Interviewer: The target is a glutaredoxin domain-containing protein, possibly just one domain of it: MLKLPIIKIYGANRCHKTQYYIHYFKSRNINFQFYDVEENEFYADELRNLYENRKLNFPTIVIGTKRLRNPKETEIGKELQKLTEK

The starting antibody Fv, numbered sequentially along its heavy (H:) and light (L:) chains, is: VH: QVQLVQSGAEVKKPGSSVKVSCKASGGSFSRHPISWVRQAPGQGLEWMGGILLIFDTVNYAQKFQGRVTITADESTSTAYMELSSLRSEDTAVYYCARDIEGDGPNSWSFEVWGQGTLVTVSS VL: AIRMTQSPSSVSASVGDRVTITCRASQGISDYVAWYQQKPGRAPKLLISTANKLQSGVPSRFSGGGSGRGFTLTISSLQLEDFATYYCQQDYSVPLTFGQGTKVEIK

Computed backbone of the complex, before any changes:
Amino acid sequence: MLKLPIIKIYGANRCHKTQYYIHYFKSRNINFQFYDVEENEFYADELRNLYENRKLNFPTIVIGTKRLRNPKETEIGKELQKLTEK
Amino acid sequence: QVQLVQSGAEVKKPGSSVKVSCKASGGSFSRHPISWVRQAPGQGLEWMGGILLIFDTVNYAQKFQGRVTITADESTSTAYMELSSLRSEDTAVYYCARDIEGDGPNSWSFEVWGQGTLVTVSS
Amino acid sequence: AIRMTQSPSSVSASVGDRVTITCRASQGISDYVAWYQQKPGRAPKLLISTANKLQSGVPSRFSGGGSGRGFTLTISSLQLEDFATYYCQQDYSVPLTFGQGTKVEIK
């Protein structure tokens, strides 16, 4: 079985777009870590550092080395497929 | 091309209920939220609630909690909004609305609207 | 719920004028604002999503800006067909909310 990298969601609990991705990965039994940028300034700074303009562009989904801002499901699927292919 | 077609206008008495249908065509049904937005004569837009079938998620605006029920039937690609205990101030045009963007959650901006259903509540 | 406050409530302008409508959110909403145009007797039409993303088929004289709590819709050169009521809407958290509307009248 190929090992999946950590999937990270930078977002906020009250943001419905963030909640969509949380449900998306849970419904597919895909492990992820959720970082609330409204509740934790450390995670907010991490998110700012992912962007040259240092804006809190959330939700941001990190899959492996790929940073995706509010991606379409097809974008997520493509990145997941890349990580599991031989 | 996604289209939303709503049921026809209704005249109701105070205290009764109304159920408006919204049939979707031309796209995936269960992966996109369907929202209900109303507009009283001469007034602004008011979000009532919405449903996202793929996650069995239904949300209501607090103002309508307890009086509104939003459901959907994937087999017919139809969403429903039922408003009970009608009052004269519920006289409004009721719209269903959803996004057109493919597979993403950034889709609670309403790109596609139904034609609207006038509900008139009078004695 | 996040309150969206529009200003002005109405504006009278001439063809060719630049019109700017402002929308303020009661809480931070990132760039998750949408703008709609509504003509009498018609359903609203989405003009802009995500603060500045112009929807397909919308004339380029429409533009949006802002982030956080303050947002603008600008019509760079007003046309006769632009008289309408404009609404902002936050697409950040449930319950979704609209501004009260801005009526643009052509003189």

Designer: All structures and binding outcomes here are computed predictions, and none has been measured.

Interviewer: Which way does predicted affinity move with H:Pro105Lys, in CDR-H3?

Designer: Sharply downward. The proline rests against target Tyr20 and Tyr21, and its backbone hydrogen-bonds to target Lys17. The mutant has no reliable pose, but I infer that a flexible, positive side chain is a poor substitute for a rigid ring between aromatics and a lysine.

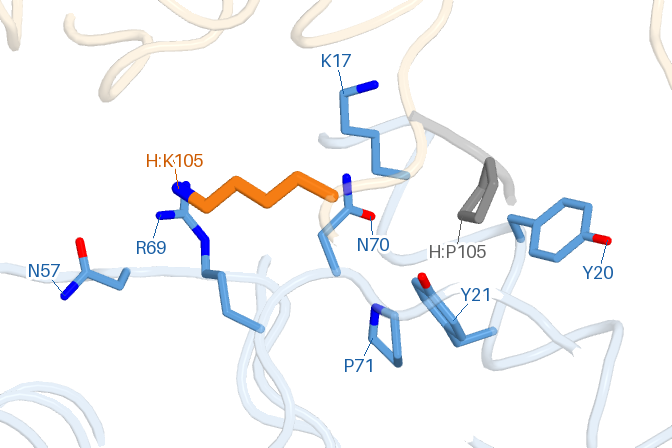
H:Pro105Lys laid onto the parent's pose, with the old side chain gray, the new one orange and target residues, including Lys17, Tyr20 and Tyr21, blue. In every panel, a dashed line is a polar contact in that particular model; the description keeps to bonds found in a majority of the models.

Interviewer: Tell me whether L:Tyr92His, in CDR-L3, leaves predicted binding better or worse than the parent's.

Designer: Much worse. The tyrosine lies against target Arg14, Cys15 and Phe58, hydrogen-bonds to Glu38, and pairs backbone to backbone with His16. Histidine may fit that spot badly, though without a dependable pose I cannot say which contact matters.

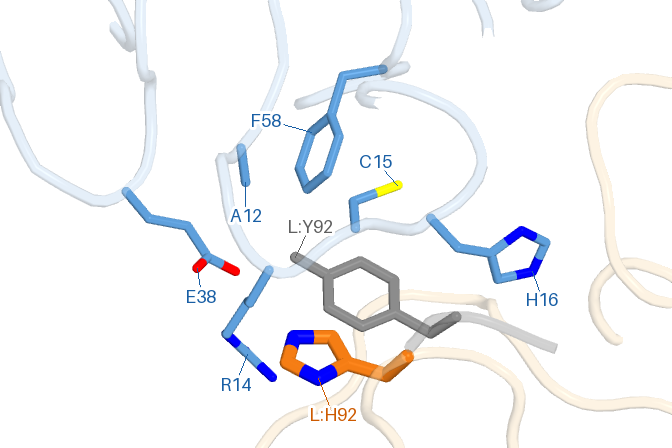
L:Tyr92His overlaid on the parent's pose, near target Arg14, Cys15, His16, Glu38 and Phe58.

Interviewer: Is the mutant combining H:Leu52Asp and H:Phe55Leu, both in CDR-H2, expected to bind less or more avidly?

Designer: Far less avidly. In the parent, H:Phe55 leans on target Tyr20 and His23, while H:Leu52 only grazes Tyr20. Putting a charge beside that aromatic surface could be costly, but the pose is uncertain and the two replacements cannot be separated.

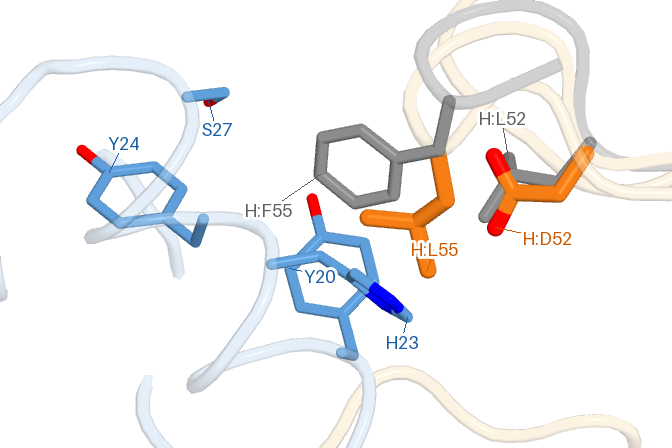
H:Leu52Asp and H:Phe55Leu placed on the parent's pose, beside target Tyr20, His23 and Tyr24.

Interviewer: In which direction does L:Tyr32Thr, in CDR-L1, take computed affinity?

Designer: Downward. This tyrosine packs against target Lys17 and Pro59 and hydrogen-bonds to both Arg69 and the Phe58 backbone. No clear pose emerges for threonine, which keeps a hydroxyl but presumably holds it too close to the backbone to reach those partners.

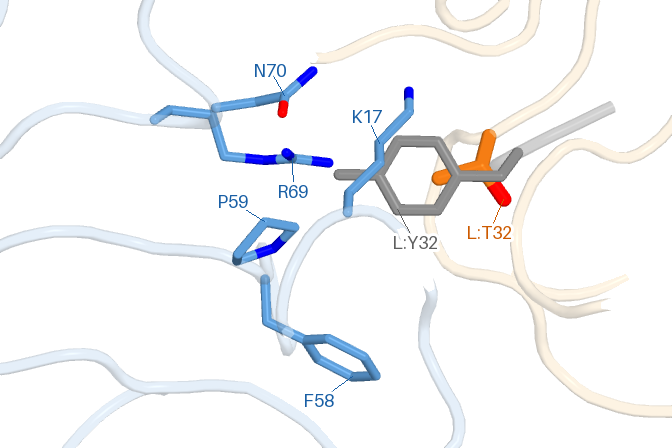
L:Tyr32Thr with target Lys17, Phe58, Pro59 and Arg69.

Interviewer: Does L:Tyr32His, together with L:Leu96Val in CDR-L3, make modelled binding better or worse?

Designer: Worse. Histidine offers a ring but lacks tyrosine's reach toward target Phe58 and Arg69. L:Leu96 makes only glancing contact with target His16, so I suspect the lost tyrosine, although a double mutant with an unsettled pose cannot establish that.

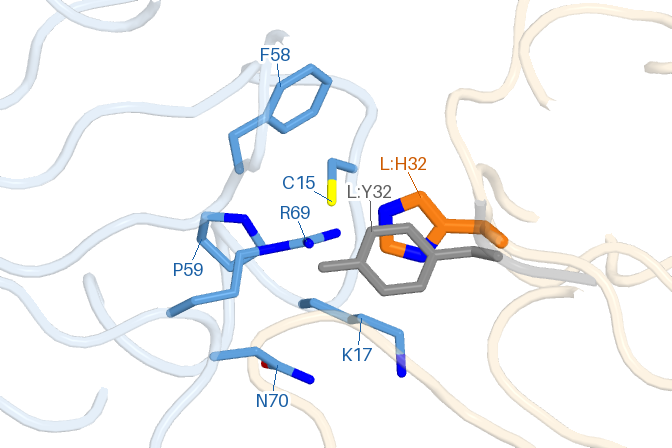
L:Tyr32His superimposed on the parent's pose, near target Lys17, Phe58, Pro59 and Arg69.

Interviewer: Would the L:Tyr32Asp mutant be predicted to bind less or more avidly?

Designer: Much less avidly. A negative charge might seem suited to target Lys17 and Arg69, but aspartate is short and has no ring to pack with. The model cannot place this mutant with confidence. My reading is that charge does not make up for shape here.

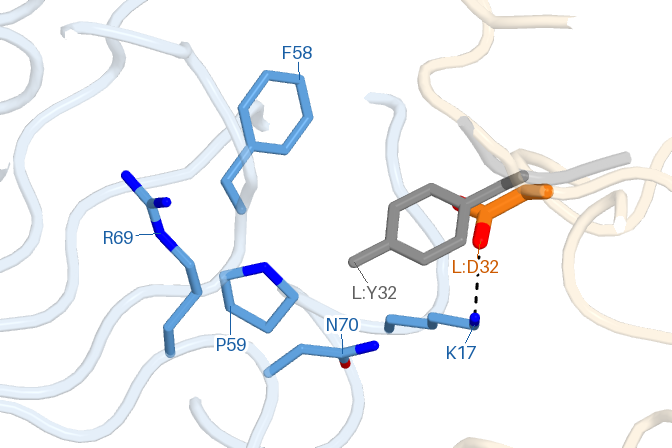
L:Tyr32Asp with target Lys17, Phe58, Pro59 and Arg69.

Interviewer: Where does predicted affinity go with H:Pro105Val?

Designer: Down, though less steeply than with lysine, and again the pose is unreliable. Valine is nonpolar, which should suit target Tyr20 and Tyr21. It lacks the ring that restrains proline's backbone, however, and that restraint may position the loop for its hydrogen bond to target Lys17.

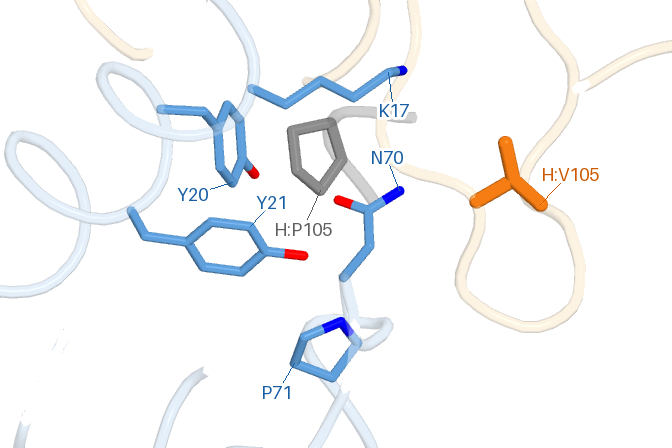
H:Pro105Val set onto the parent's pose, beside target Lys17, Tyr20 and Tyr21.

Interviewer: Tell me whether L:Asp31Thr, in CDR-L1, improves or worsens computed binding.

Designer: It worsens it greatly. The aspartate forms a salt bridge with target Arg69, which neutral threonine cannot do. That is a plausible cause, though there is no trustworthy pose to check it against.

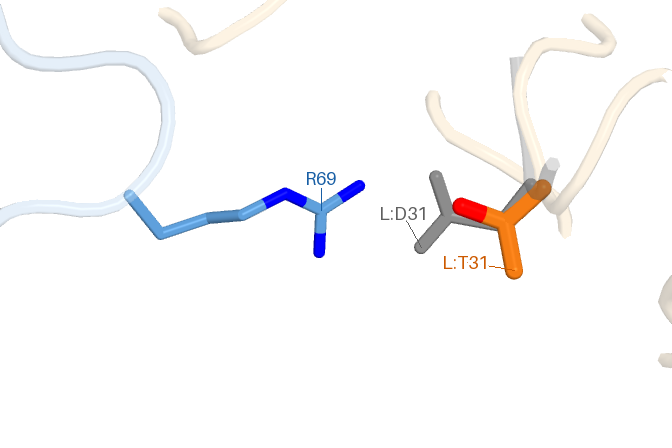
L:Asp31Thr overlaid on the parent's pose, with target Arg69.

Interviewer: And is L:Asp31Asn expected to bind less or more avidly than the parent?

Designer: Far less avidly, also without a clear pose. Asparagine keeps nearly the same shape while dropping the charge, so this is the cleaner comparison. It suggests that this parent depends on a negative charge facing target Arg69.

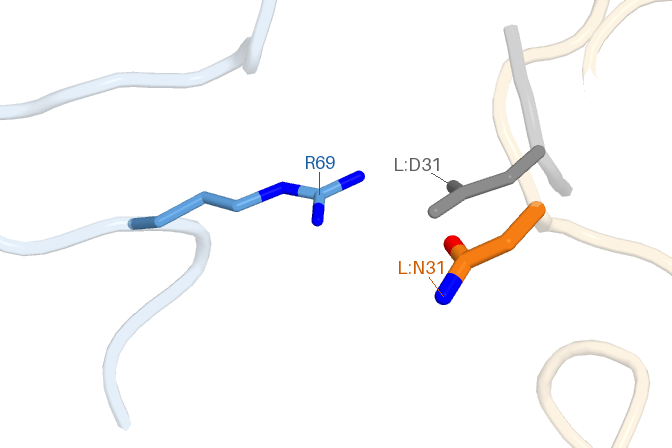
L:Asp31Asn with target Arg69.

Interviewer: Which way does modelled affinity shift with L:Asp91Tyr, in CDR-L3?

Designer: Steeply down. The aspartate makes a salt bridge with target Lys17 and hydrogen-bonds to His16 through both side chain and backbone. Tyrosine removes the charge and probably crowds a closely fitted polar site, although the mutant's placement is uncertain.

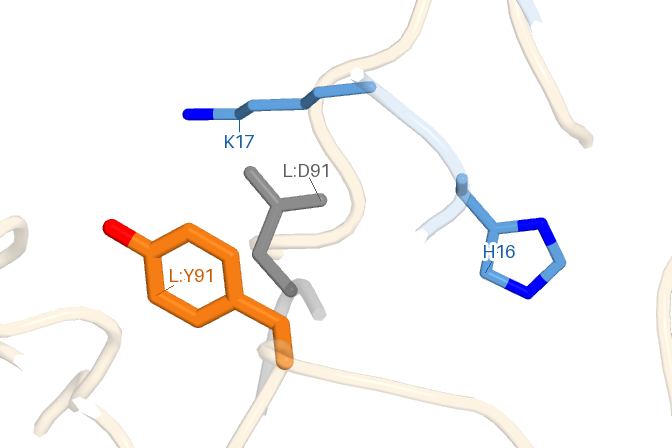
L:Asp91Tyr with target His16 and Lys17.

Interviewer: Does L:Ser30Gln, in CDR-L1, leave predicted binding better or worse?

Designer: Better. Serine only brushes target Leu56, Phe58 and Arg69. The longer glutamine packs against Phe58 and hydrogen-bonds to its backbone, apparently putting an underused position to work. Elsewhere, H:Asp103 loses its backbone hydrogen bond to target Glu73, but the mutant still comes out ahead and becomes the parent.

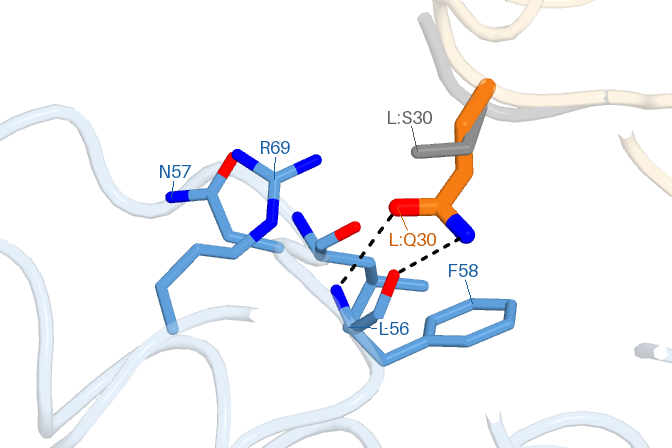
L:Ser30Gln with target Leu56, Asn57, Phe58 and Arg69.

Interviewer: Is the H:Asp103Thr mutant, changed in CDR-H3, computed to bind less or more avidly?

Designer: About equally avidly. The aspartate sits against target Lys72, Glu73 and Thr74 and hydrogen-bonds to Thr74, but its charge is close to the like charge of Glu73. Threonine makes no lasting contact, while H:Asn106 gains a hydrogen bond to the target His16 backbone. Losses and gains may cancel, and the parent keeps its aspartate.

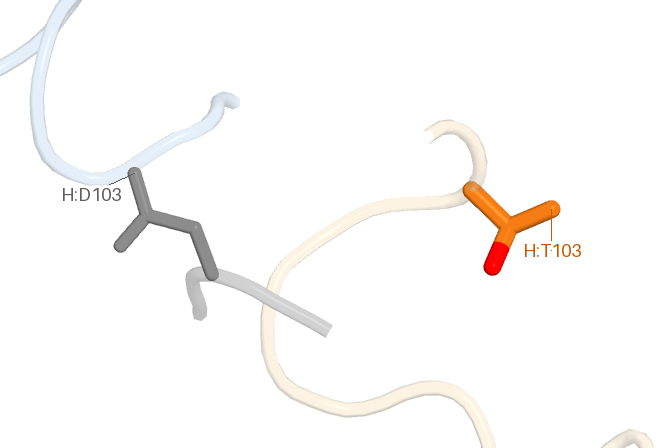
H:Asp103Thr with the parent laid onto the mutant's pose, where no target residue is near enough to draw.

Interviewer: What direction does predicted affinity take with H:Arg31Val, in CDR-H1?

Designer: Downward. The arginine forms a salt bridge with target Glu73, despite lying near the like-charged target Arg28. Valine has no consistent contact. Across the interface, L:Asp31 and L:Tyr32 both let go of target Arg69, and L:Tyr32 bonds to Asn70 instead. The arginine's bridge seems worth more than any repulsion it brings.

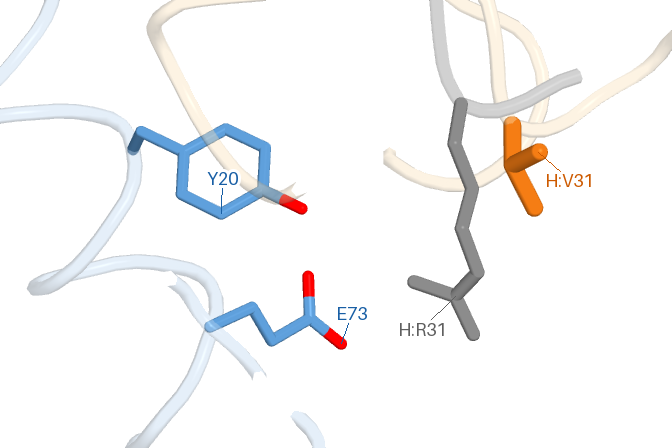
H:Arg31Val with target Tyr20 and Glu73.

Interviewer: Tell me whether L:Tyr32Ala makes expected binding better or worse.

Designer: Much worse, with no dependable pose. A methyl group can replace neither the packing against target Lys17 nor the hydrogen bonds to Arg69 and the Phe58 backbone. Like the other smaller side chains here, it points to a need for tyrosine's full ring and hydroxyl.

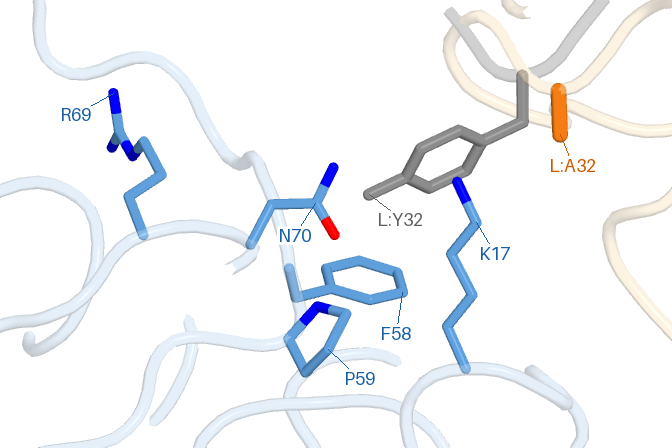
L:Tyr32Ala with target Lys17, Phe58, Pro59 and Arg69.

Interviewer: With H:Phe55Ser in CDR-H2 and H:Asn106His in CDR-H3, is the mutant predicted to bind less or more avidly?

Designer: Far more avidly, and it becomes the parent. H:Asn106 hardly reaches target Lys17, whereas the histidine packs against Asn70 and Lys72, hydrogen-bonds to the Asn70 backbone, and uses its own backbone to bond with Lys17 and Asn70. At H:55, serine retains contact with target Tyr20 but gives up phenylalanine's contacts with His23 and Tyr24.

The wider interface changes too. The H:Glu101 backbone bonds to target Lys72, L:Tyr32 packs against Asn70, L:Val94 meets His16, and H:Asp103 no longer crowds the charge of Glu73. Both L:Asp31 and L:Tyr32 lose their bonds to Arg69, so that salt bridge appears dispensable in this arrangement. The histidine's contacts are suggestive, but neither replacement appears alone, so the credit belongs to the pair.

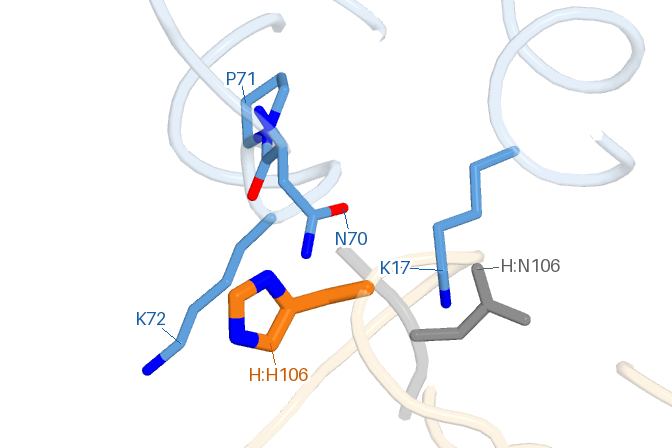
H:Asn106His with the previous parent laid onto the mutant's pose, beside target Lys17, Asn70, Pro71 and Lys72.

Interviewer: Which way does computed affinity move with L:Tyr92Gln?

Designer: Upward, and this replacement is carried forward. Glutamine keeps the backbone pairing with target His16, but sheds tyrosine's packing against Arg14, Cys15 and Phe58 and its bond to Glu38. H:Asp103 also comes close to the charge of target Glu73 again. These contacts do not explain the gain. Histidine fares badly here in an earlier parent, so the result may depend on glutamine's flexibility or on the intervening changes.

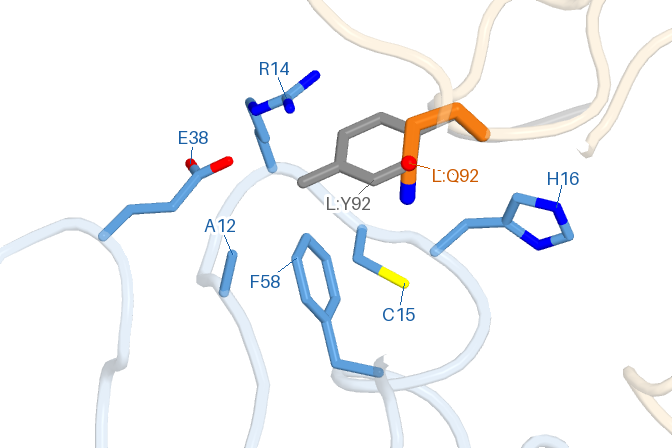
L:Tyr92Gln with target Arg14, Cys15, His16, Glu38 and Phe58.

Interviewer: In this parent, does H:Pro105Val leave predicted binding better or worse?

Designer: Worse. Valine touches target Tyr20 and Glu73, but loses proline's packing against Lys17 and Tyr21 and the backbone bond to Lys17. H:Ser55 leaves target Tyr20, and the backbone bonds from H:Glu101 to Lys72 and from H:Asp103 to Glu73 disappear. L:Gln30, L:Asp31 and L:Tyr32 all gain bonds to target Arg69, evidently without compensating. This fits the idea that proline holds CDR-H3 in shape.

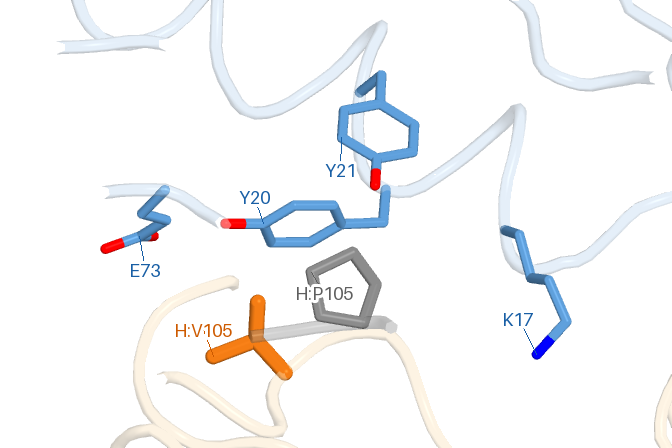
H:Pro105Val with target Lys17, Tyr20, Tyr21 and Glu73.

Interviewer: Which design is best overall?

Designer: The one carrying H:Phe55Ser, H:Asn106His, L:Ser30Gln and L:Tyr92Gln. It is predicted to bind far better than the starting antibody, and its interface is modelled with confidence.

Its sequence is: VH: QVQLVQSGAEVKKPGSSVKVSCKASGGSFSRHPISWVRQAPGQGLEWMGGILLISDTVNYAQKFQGRVTITADESTSTAYMELSSLRSEDTAVYYCARDIEGDGPHSWSFEVWGQGTLVTVSS VL: AIRMTQSPSSVSASVGDRVTITCRASQGIQDYVAWYQQKPGRAPKLLISTANKLQSGVPSRFSGGGSGRGFTLTISSLQLEDFATYYCQQDQSVPLTFGQGTKVEIK

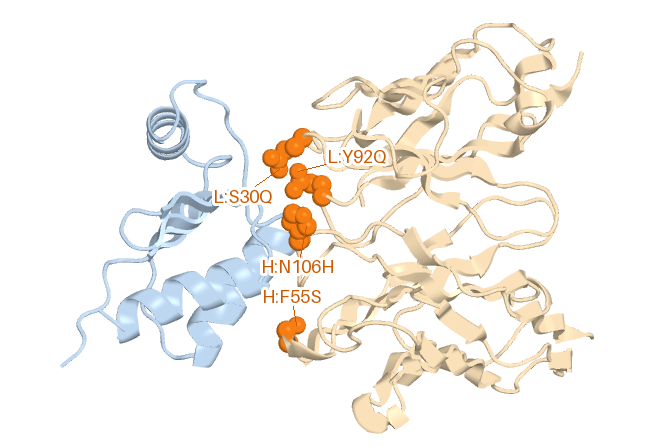
The whole final complex, with the target pale blue, the binder pale orange and the side chains that differ from the start as orange spheres.

Interviewer: What does this target want from a binder?

Designer: The predictions favor a close fit around the target helix bearing His16, Lys17, Tyr20 and Tyr21. That means a small acid at L:91 for His16 and Lys17, a rigid proline at H:105 against the tyrosines, and a tyrosine at L:32 spanning Lys17 and the Phe58 backbone. Beyond that helix, they favor a positive side chain at H:31 for target Glu73, and polar side chains that reach exposed loop backbone: glutamine at L:30 for Phe58, and histidine at H:106 for Asn70, the latter supported only alongside serine at H:55. Glutamine is preferred at L:92 in the final setting, while H:103 tolerates threonine in the parent where it is tried.

They argue against shrinking L:Tyr32, replacing H:Pro105, putting a bulky neutral residue at L:91 or histidine at L:92, and combining aspartate at H:52 with leucine at H:55. L:Asp31 is also safer kept, since neutral replacements are costly in the starting design, even though its bridge to target Arg69 is absent from the final one.